# Nanobody swaps against a DUF4352 domain-containing protein

The target was a DUF4352 domain-containing protein from Eubacteriales.

Target sequence: MLEKVGFELGEKKYVCISVRSTNGKPFDVTSAKYVLRNGEQEENLGTCEIMQKSDTETLLSALIQPMIKGGSYTLEFTYEIPPEILKHEVRIYVS

Starting nanobody, numbered sequentially along the chain: EVQLLESGGGLVQAGDSLRLSCAASGRTSSLRSMGWFRQAPGKEREFVAAINLRLGIPYYADSVKGRFTISRDNAKNTVYLQMNSLKPEDTAIYYCAALKVWLSNPARWLENVDYWGQGTQVTVSS

Predicted complex (target, then binder):
């Protein structure tokens, strides 16, 4: 099941994902960024806020304001847990 | 369940240096970041510097960049603030702060401080 988040046109709000350790080992997210796309068009990009809640859970937050009602929006997170570079995608609906 | 004890404050002349220390005791394993805030009379408490305890990455307010250095000694559960080239505008009560979370956005740190120290006075005369 793909994650999806609803917006009303004009809203500016955070979209948050949770990164969790599955084996109980501590990890650190050293950087995180996002890209908001409508179809293939990059509408907005930036740096995520990172909140390490515990040794095994970190939240990544992107503040976005989709500007086109109805579009085919995706929000792609790219984050680093060195040496790994990881990605996660959220679908955005704008009504 | 976490206690913070600051030391190292005092009266100095402009251009001098001071080193502040903050020792944490109690359930310190829950801490993810520590740092310093300051409050001058009649002003709001403001961020000075903080450090991610696991990674050792420091963060500074613009007003102190290049003059202040934060560091940590995790074996002693202590953070230090080396304050160089002090100015009269640095005069304030300096409070140690500790957080159970680490936040990449410094604007969110004040409202997420879990533990405060009692404060140590720093006075810089011209």
């Amino acid at each position: 099941m793909l994650e999806k988040v609803g917006f009303e046109l004009g809203e500016k709000k955070y979209v948050c994902i949770s990164v969790r350790s599955t084996n109980g080992k501590p990890f650190d997210v050293t950087s995180a960024k996002y890209v908001l796309r409508n179809g293939e068009q990059e509408e907005n990009l930036g740096t995520c806020e990172i909140m390490q809640k515990s040794d095994t859970e970190t939240l990544l937050s992107a503040l976005i304001q989709p500007m086109i009602k109805g579009g085919s929006y995706t929000l792609e997170f790219t984050y680093e847990i060195p040496p790994e570079i990881l990605k996660h995608e959220v679908r955005i609906y704008v009504s | 369940e976490v206690q913070l004890l600051e030391s190292g404050g005092g009266l100095v002349q402009a251009g001098d240096s001071l080193r502040l220390s903050c020792a944490a005791s109690g359930r310190t394993s829950s801490l993810r970041s520590m740092g310093w805030f300051r409050q001058a009379p009649g002003k709001e408490r403001e961020f000075v510097a903080a450090i991610n305890l696991r990674l050792g990455i420091p963060y500074y307010a613009d007003s102190v960049k290049g003059r202040f250095t934060i560091s940590r000694d995790n074996a002693k559960n202590t953070v230090y603030l080396q304050m160089n080239s002090l100015k009269p505008e640095d005069t304030a009560i300096y409070y140690c702060a500790a957080l159970k979370v680490w936040l990449s956005n410094p604007a969110r740190w004040l409202e997420n401080v879990d533990y405060w120290g009692q404060g140590t006075q720093v006075t810089v005369s011209s």

All structures and binding effects described here were computed, not measured.

## Trial 1: R32Y/L55K/R108N

Given R32Y/L55K/R108N, the model expected diminished binding. In the starting design, binder Arg32 (CDR1) and Arg108 (CDR3) formed salt bridges with target Asp55 and Glu49, while binder Leu55 (CDR2) rested against target Asp28. The variant could not be placed reliably. Removing both arginines from acidic partners may have hurt, but the swaps were not separable.

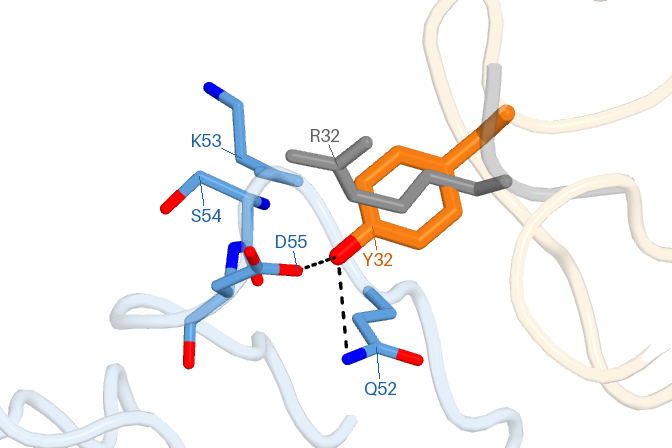
R32Y near target Gln52, Lys53, Ser54 and Asp55, with the old side chain gray, the new one orange and target residues blue. Here and below, any dashes link polar atoms that lie close in one sampled model; the text goes by what most predictions agree on, which may be fewer bonds.

## Trial 2: R54K/S104L/R108L

Modeling suggested that, with R54K/S104L/R108L, the binder lost much of its affinity. Binder Arg54 (CDR2) had paired with target Asp28, Ser104 (CDR3) had hydrogen-bonded to the target's Ile50 backbone, and Arg108 had engaged target Tyr14 and Glu49. No dependable pose emerged. Lysine kept the charge, but neither leucine could supply polar side-chain bonds.

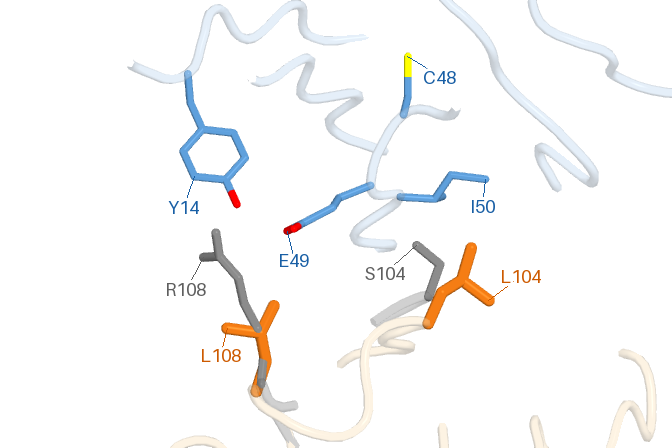
S104L and R108L, laid onto the earlier design's pose, near target Tyr14, Cys48, Glu49 and Ile50.

## Trial 3: N105L

Predicted binding with N105L worsened sharply. Binder Asn105, in CDR3, had lain against target Glu49 and hydrogen-bonded to it, whereas the leucine variant found no convincing placement. A purely hydrophobic side chain was probably a poor neighbor for that carboxylate.

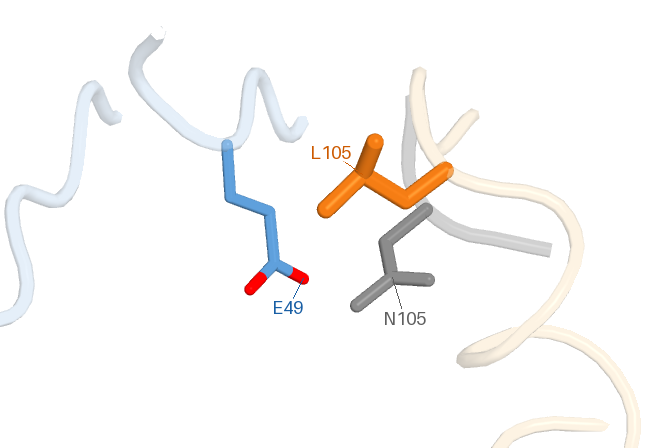
N105L beside target Glu49.

## Trial 4: N105D

N105D rendered the binder far less potent in the model, and its pose became uncertain. Aspartate kept asparagine's shape but replaced a hydrogen-bond donor with a negative charge, which likely repelled target Glu49.

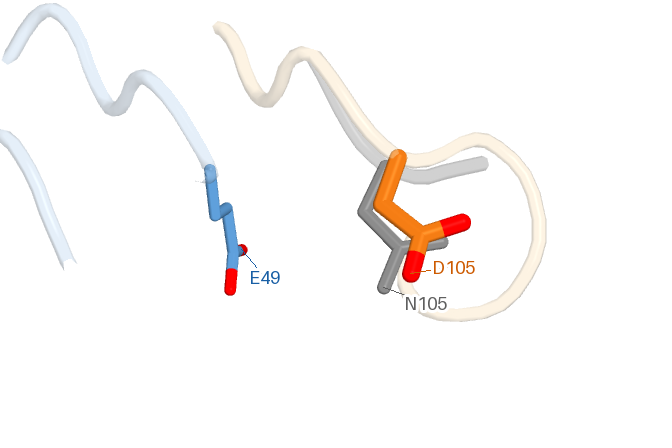
N105D beside target Glu49.

## Trial 5: S104I

Given S104I, the model expected greatly diminished binding. Binder Ser104 had bonded to the backbone of target Ile50 through both its main chain and its hydroxyl. Isoleucine gave no trustworthy pose, perhaps because it lacked the hydroxyl and put a branched hydrocarbon where the two backbones met.

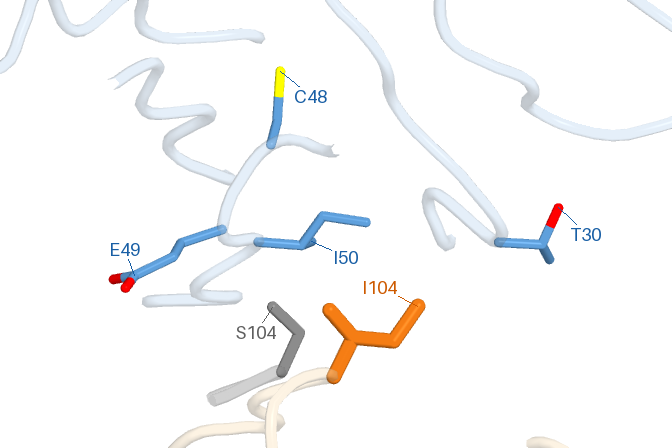
S104I near target Thr30, Cys48, Glu49 and Ile50.

## Trial 6: L103F

Modeling suggested that, with L103F, the binder gained substantial affinity. At this CDR3 position, both leucine and phenylalanine packed against target Met51, but the flat ring plausibly offered methionine's sulfur and methyl a better surface. Binder Val101 also gained contact with target Lys53, while Arg108 stopped packing against target Tyr14 but kept its hydrogen bond. This became the current lead.

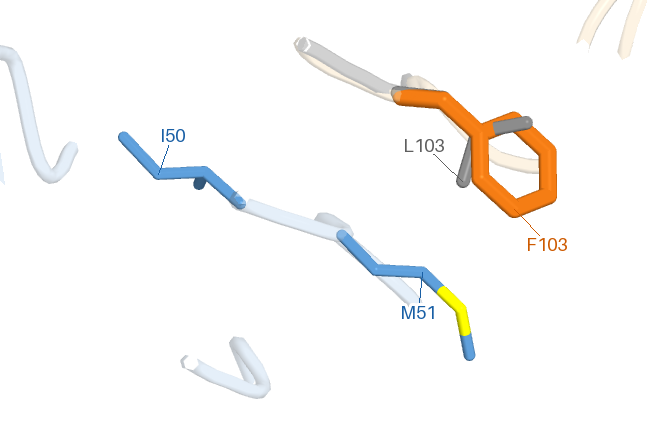
L103F near target Ile50 and Met51.

## Trial 7: R108L

Predicted binding with R108L fell steeply from that of the current lead. Binder Arg108 had supplied a hydrogen bond to target Tyr14 and a salt bridge to Glu49. Leucine could make neither, and the model no longer settled on a pose. This single swap suggested that the site favored a long, positively charged donor.

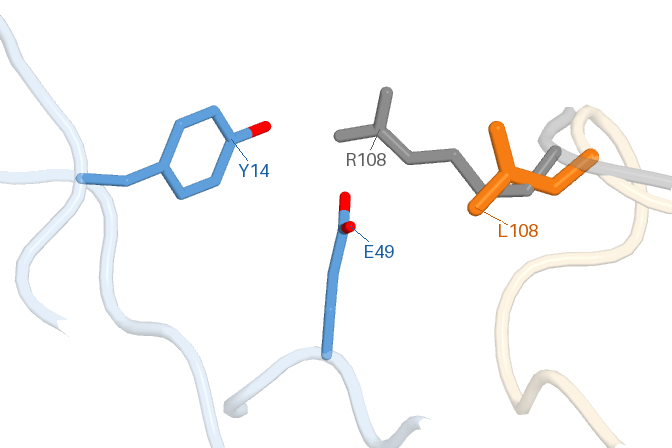
R108L near target Tyr14 and Glu49.

## Trial 8: V101E/F103Y/N105D

V101E/F103Y/N105D rendered the binder much less potent in the prediction. Binder Val101 had touched target Met51 and Lys53, Phe103 had covered Met51, and Asn105 had bonded to Glu49. The variant, with two extra acids in CDR3, had no reliable placement. N105D had been damaging alone and might have sufficed here, leaving the other swaps unjudged.

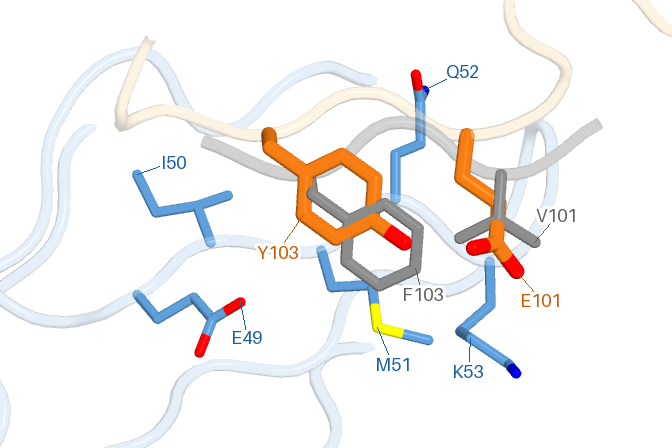
V101E and F103Y near target Glu49, Ile50, Met51, Gln52 and Lys53.

## Trial 9: N52R/L55N/F103Y

Given N52R/L55N/F103Y, the model expected improved binding. Binder Asn52, in CDR2, had only grazed target Gln52. The longer arginine hydrogen-bonded to it and formed a salt bridge with target Asp28. Binder Asn55 kept little of leucine's contact with Asp28, and Tyr103 packed against target Met51 as phenylalanine had. The new polar bonds were a plausible source of the gain, though no swap was isolated. All three were carried into the current lead.

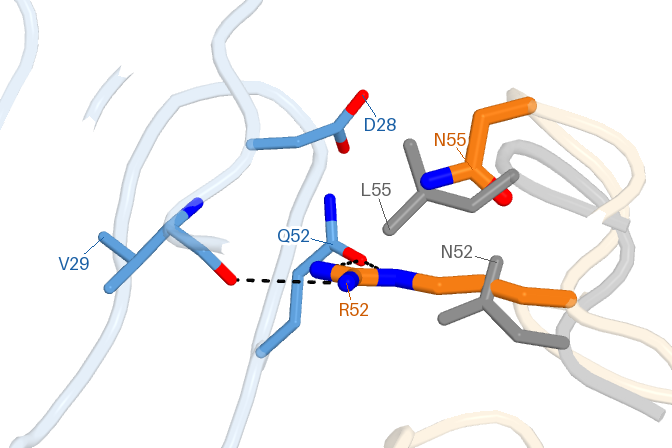
N52R and L55N near target Asp28, Val29 and Gln52.

## Trial 10: N55L

Modeling suggested that, with N55L, the binder gained considerable affinity. Restoring leucine turned a glancing touch on target Asp28 back into close packing. Binder Arg52 lost its salt bridge to Asp28, instead bonding to the target's Val29 backbone while keeping its bond to Gln52. Covering this acidic loop residue apparently mattered more than giving it another polar partner. The variant became the current lead.

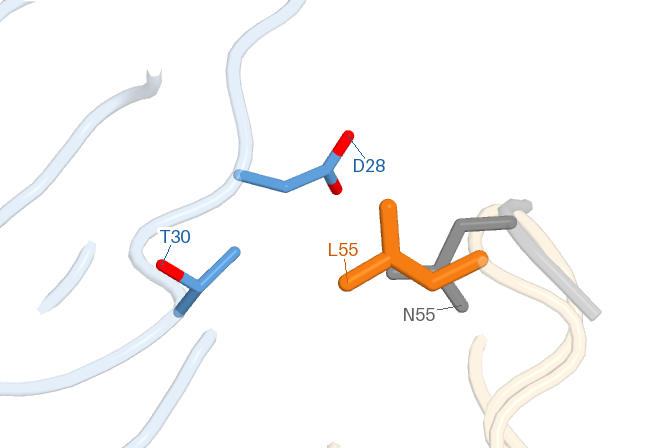
N55L near target Asp28 and Thr30.

## Trial 11: L55N/Y103L/R108S

Predicted binding with L55N/Y103L/R108S worsened greatly. Binder Asn55 scarcely reached target Asp28, Leu103 met Met51 without a ring, and Ser108 lost arginine's bonds to Tyr14 and Glu49. Binder Arg52 traded the target's Val29 backbone for Asp28, while Arg32 and Val101 lost packing on target Gln52 and Lys53, respectively. Each swap removed a residue that earlier single swaps had favored in kind, so all three may have contributed.

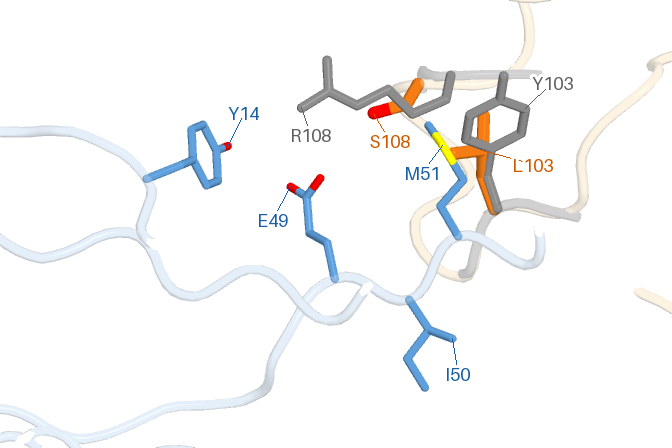
Y103L and R108S near target Tyr14, Glu49, Ile50 and Met51.

## Trial 12: R52H/L55I/S104D

R52H/L55I/S104D rendered the modeled binder far less potent. Binder His52 kept the bond to target Gln52 but not to Val29, and Ile55 still lay against Asp28. Binder Asp104 preserved the bonds to target Ile50 but pressed against Glu49. Elsewhere, binder Arg54 gained a salt bridge to target Asp55, and Arg108 lost its bond to Tyr14. Removing a positive charge and adding a negative one probably suited this acidic surface poorly.

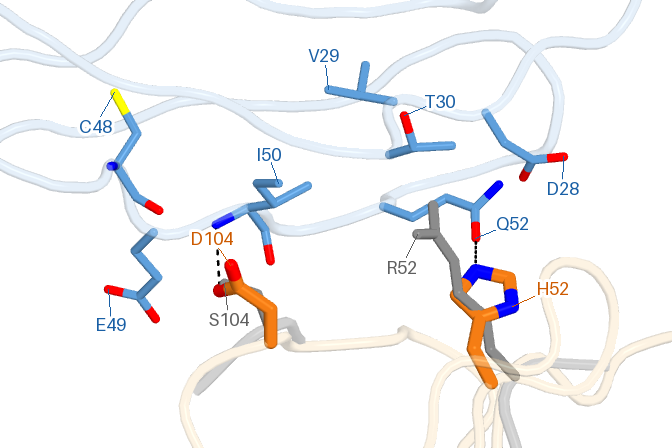
S104D and R52H near target Asp28, Val29, Thr30, Cys48, Glu49, Ile50 and Gln52.

## Trial 13: R52K/V101L/S104T

Given R52K/V101L/S104T, the model expected severely diminished binding and offered no credible pose. Lysine lacked the branched guanidinium of binder Arg52, which had bridged target Val29 and Gln52. Leucine enlarged the side chain facing target Met51 and Lys53, and threonine added a methyl beside the Ile50 backbone. Any of these conservative swaps might have disturbed a close fit.

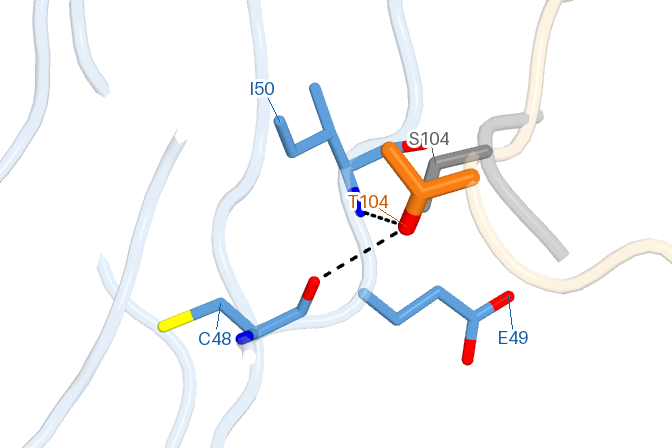
S104T near target Cys48, Glu49 and Ile50.

## Trial 14: R52Y

Modeling suggested that, with R52Y, the binder lost a great deal of affinity. Tyrosine packed against and hydrogen-bonded to both target Asp28 and Gln52, so a shortage of contacts did not explain the result. Losing arginine's bond to the target's Val29 backbone, or its positive charge near Asp28, may have outweighed them.

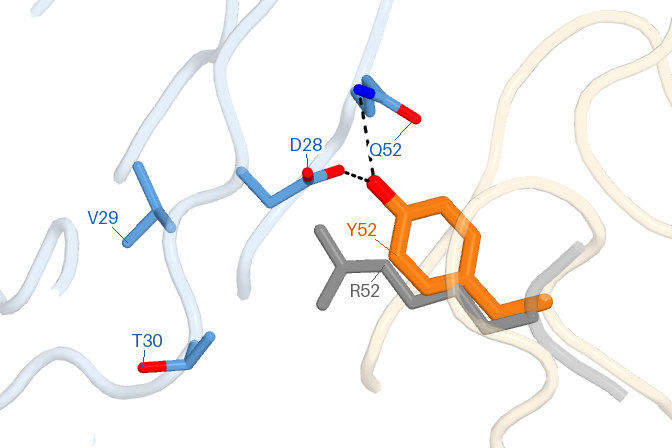
R52Y near target Asp28, Val29, Thr30 and Gln52.

## Trial 15: N105H

Predicted binding with N105H held about level. Histidine only brushed target Glu49, giving up asparagine's hydrogen bond, and binder Arg108 lost its bond to target Tyr14. Those bonds therefore seemed dispensable here. Set against the earlier leucine and aspartate, this suggested that the position mainly needed a polar, nonacidic residue. The current lead kept Asn105.

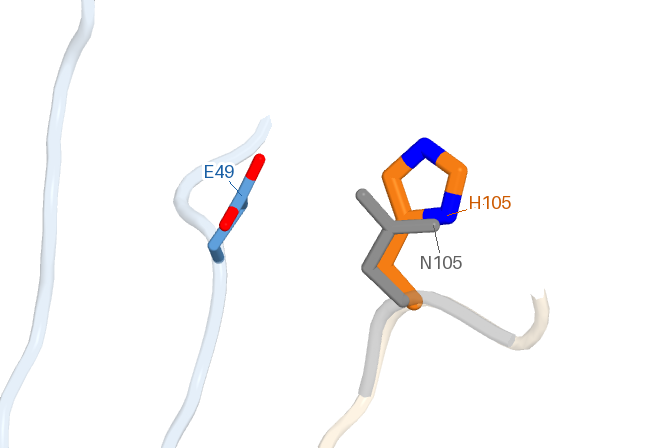
N105H beside target Glu49.

## Trial 16: V101T/Y103W/S104R

V101T/Y103W/S104R rendered the binder less potent in the model. Binder Thr101 kept target Met51 but lost Lys53, while Trp103 spread over Met51 and Glu49. Binder Arg104 retained the main-chain bond to target Ile50, packed against Thr30 and bonded to Asp28 and the Val29 backbone.

Its neighbors rearranged: binder Arg52 switched from target Val29 to Asp28, Arg54 moved its salt bridge from Asp28 to target Asp55, and Trp102 lost its packing on Ile50. The new contacts may simply have displaced better ones.

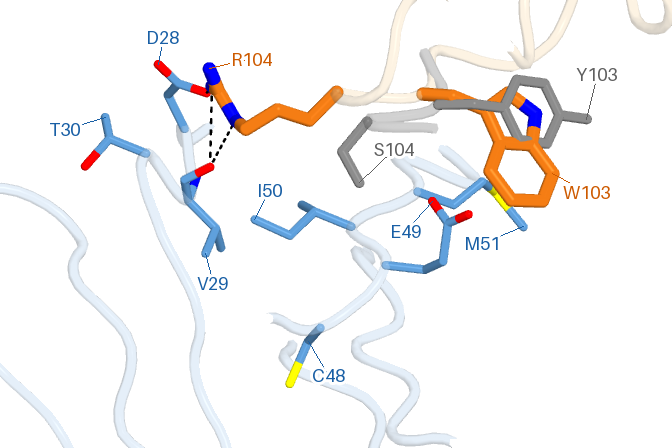
S104R and Y103W near target Asp28, Val29, Thr30, Cys48, Glu49, Ile50 and Met51.

## Trial 17: R54W

Given R54W, the model expected markedly diminished binding. Binder Arg54 had packed against target Pro26 and Asp28 and formed a salt bridge with the latter. Tryptophan kept that packing and added target Phe27, but the wider coverage apparently could not replace the charge pair.

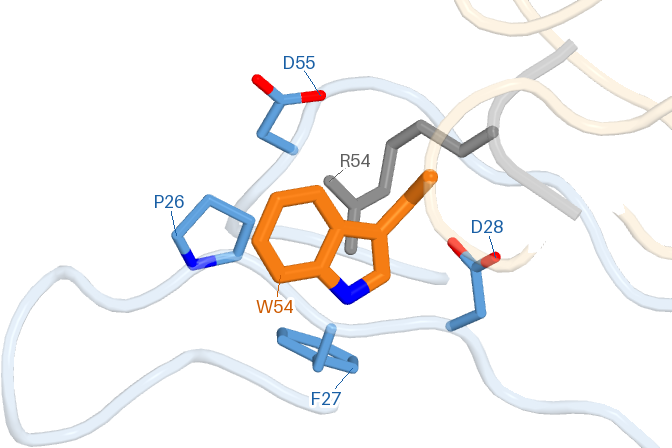
R54W near target Pro26, Phe27, Asp28 and Asp55.

## The final design

The best design overall came from trial 10. It differed from the start by N52R/L103Y, was predicted to bind far better, and had a confidently modeled interface.

Final sequence: EVQLLESGGGLVQAGDSLRLSCAASGRTSSLRSMGWFRQAPGKEREFVAAIRLRLGIPYYADSVKGRFTISRDNAKNTVYLQMNSLKPEDTAIYYCAALKVWYSNPARWLENVDYWGQGTQVTVSS

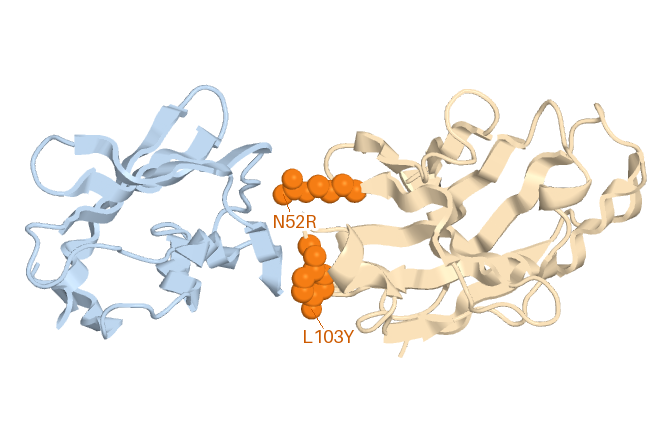
The final complex, with the target pale blue, the binder pale orange and the side chains differing from the start as orange spheres.

## What this target wants from a binder

The predictions favored a CDR3 laid along the target strand from Glu49 to Lys53, with binder Trp102 and Ser104 pairing with the backbones of target Gln52 and Ile50. Serine fared best at 104, though only isoleucine was compared with it alone. Binder position 103 favored an aromatic ring against target Met51, with phenylalanine and tyrosine never compared in isolation. Val101 supplied neighboring packing, and Trp102 was never varied.

Around that strand, the predictions favored binder arginines: Arg108 at target Glu49 and Tyr14, Arg54 at Asp28, and Arg52 at Val29 and Gln52. Binder Arg32 paired with target Asp55 but was never tested alone. Binder position 55 preferred leucine to asparagine against target Asp28, and position 105 accepted asparagine or histidine.

The predictions disfavored acids near target Glu49, hydrophobic side chains at binder positions 104, 105 and 108, and aromatic replacements for binder Arg52 or Arg54, even when those added contacts.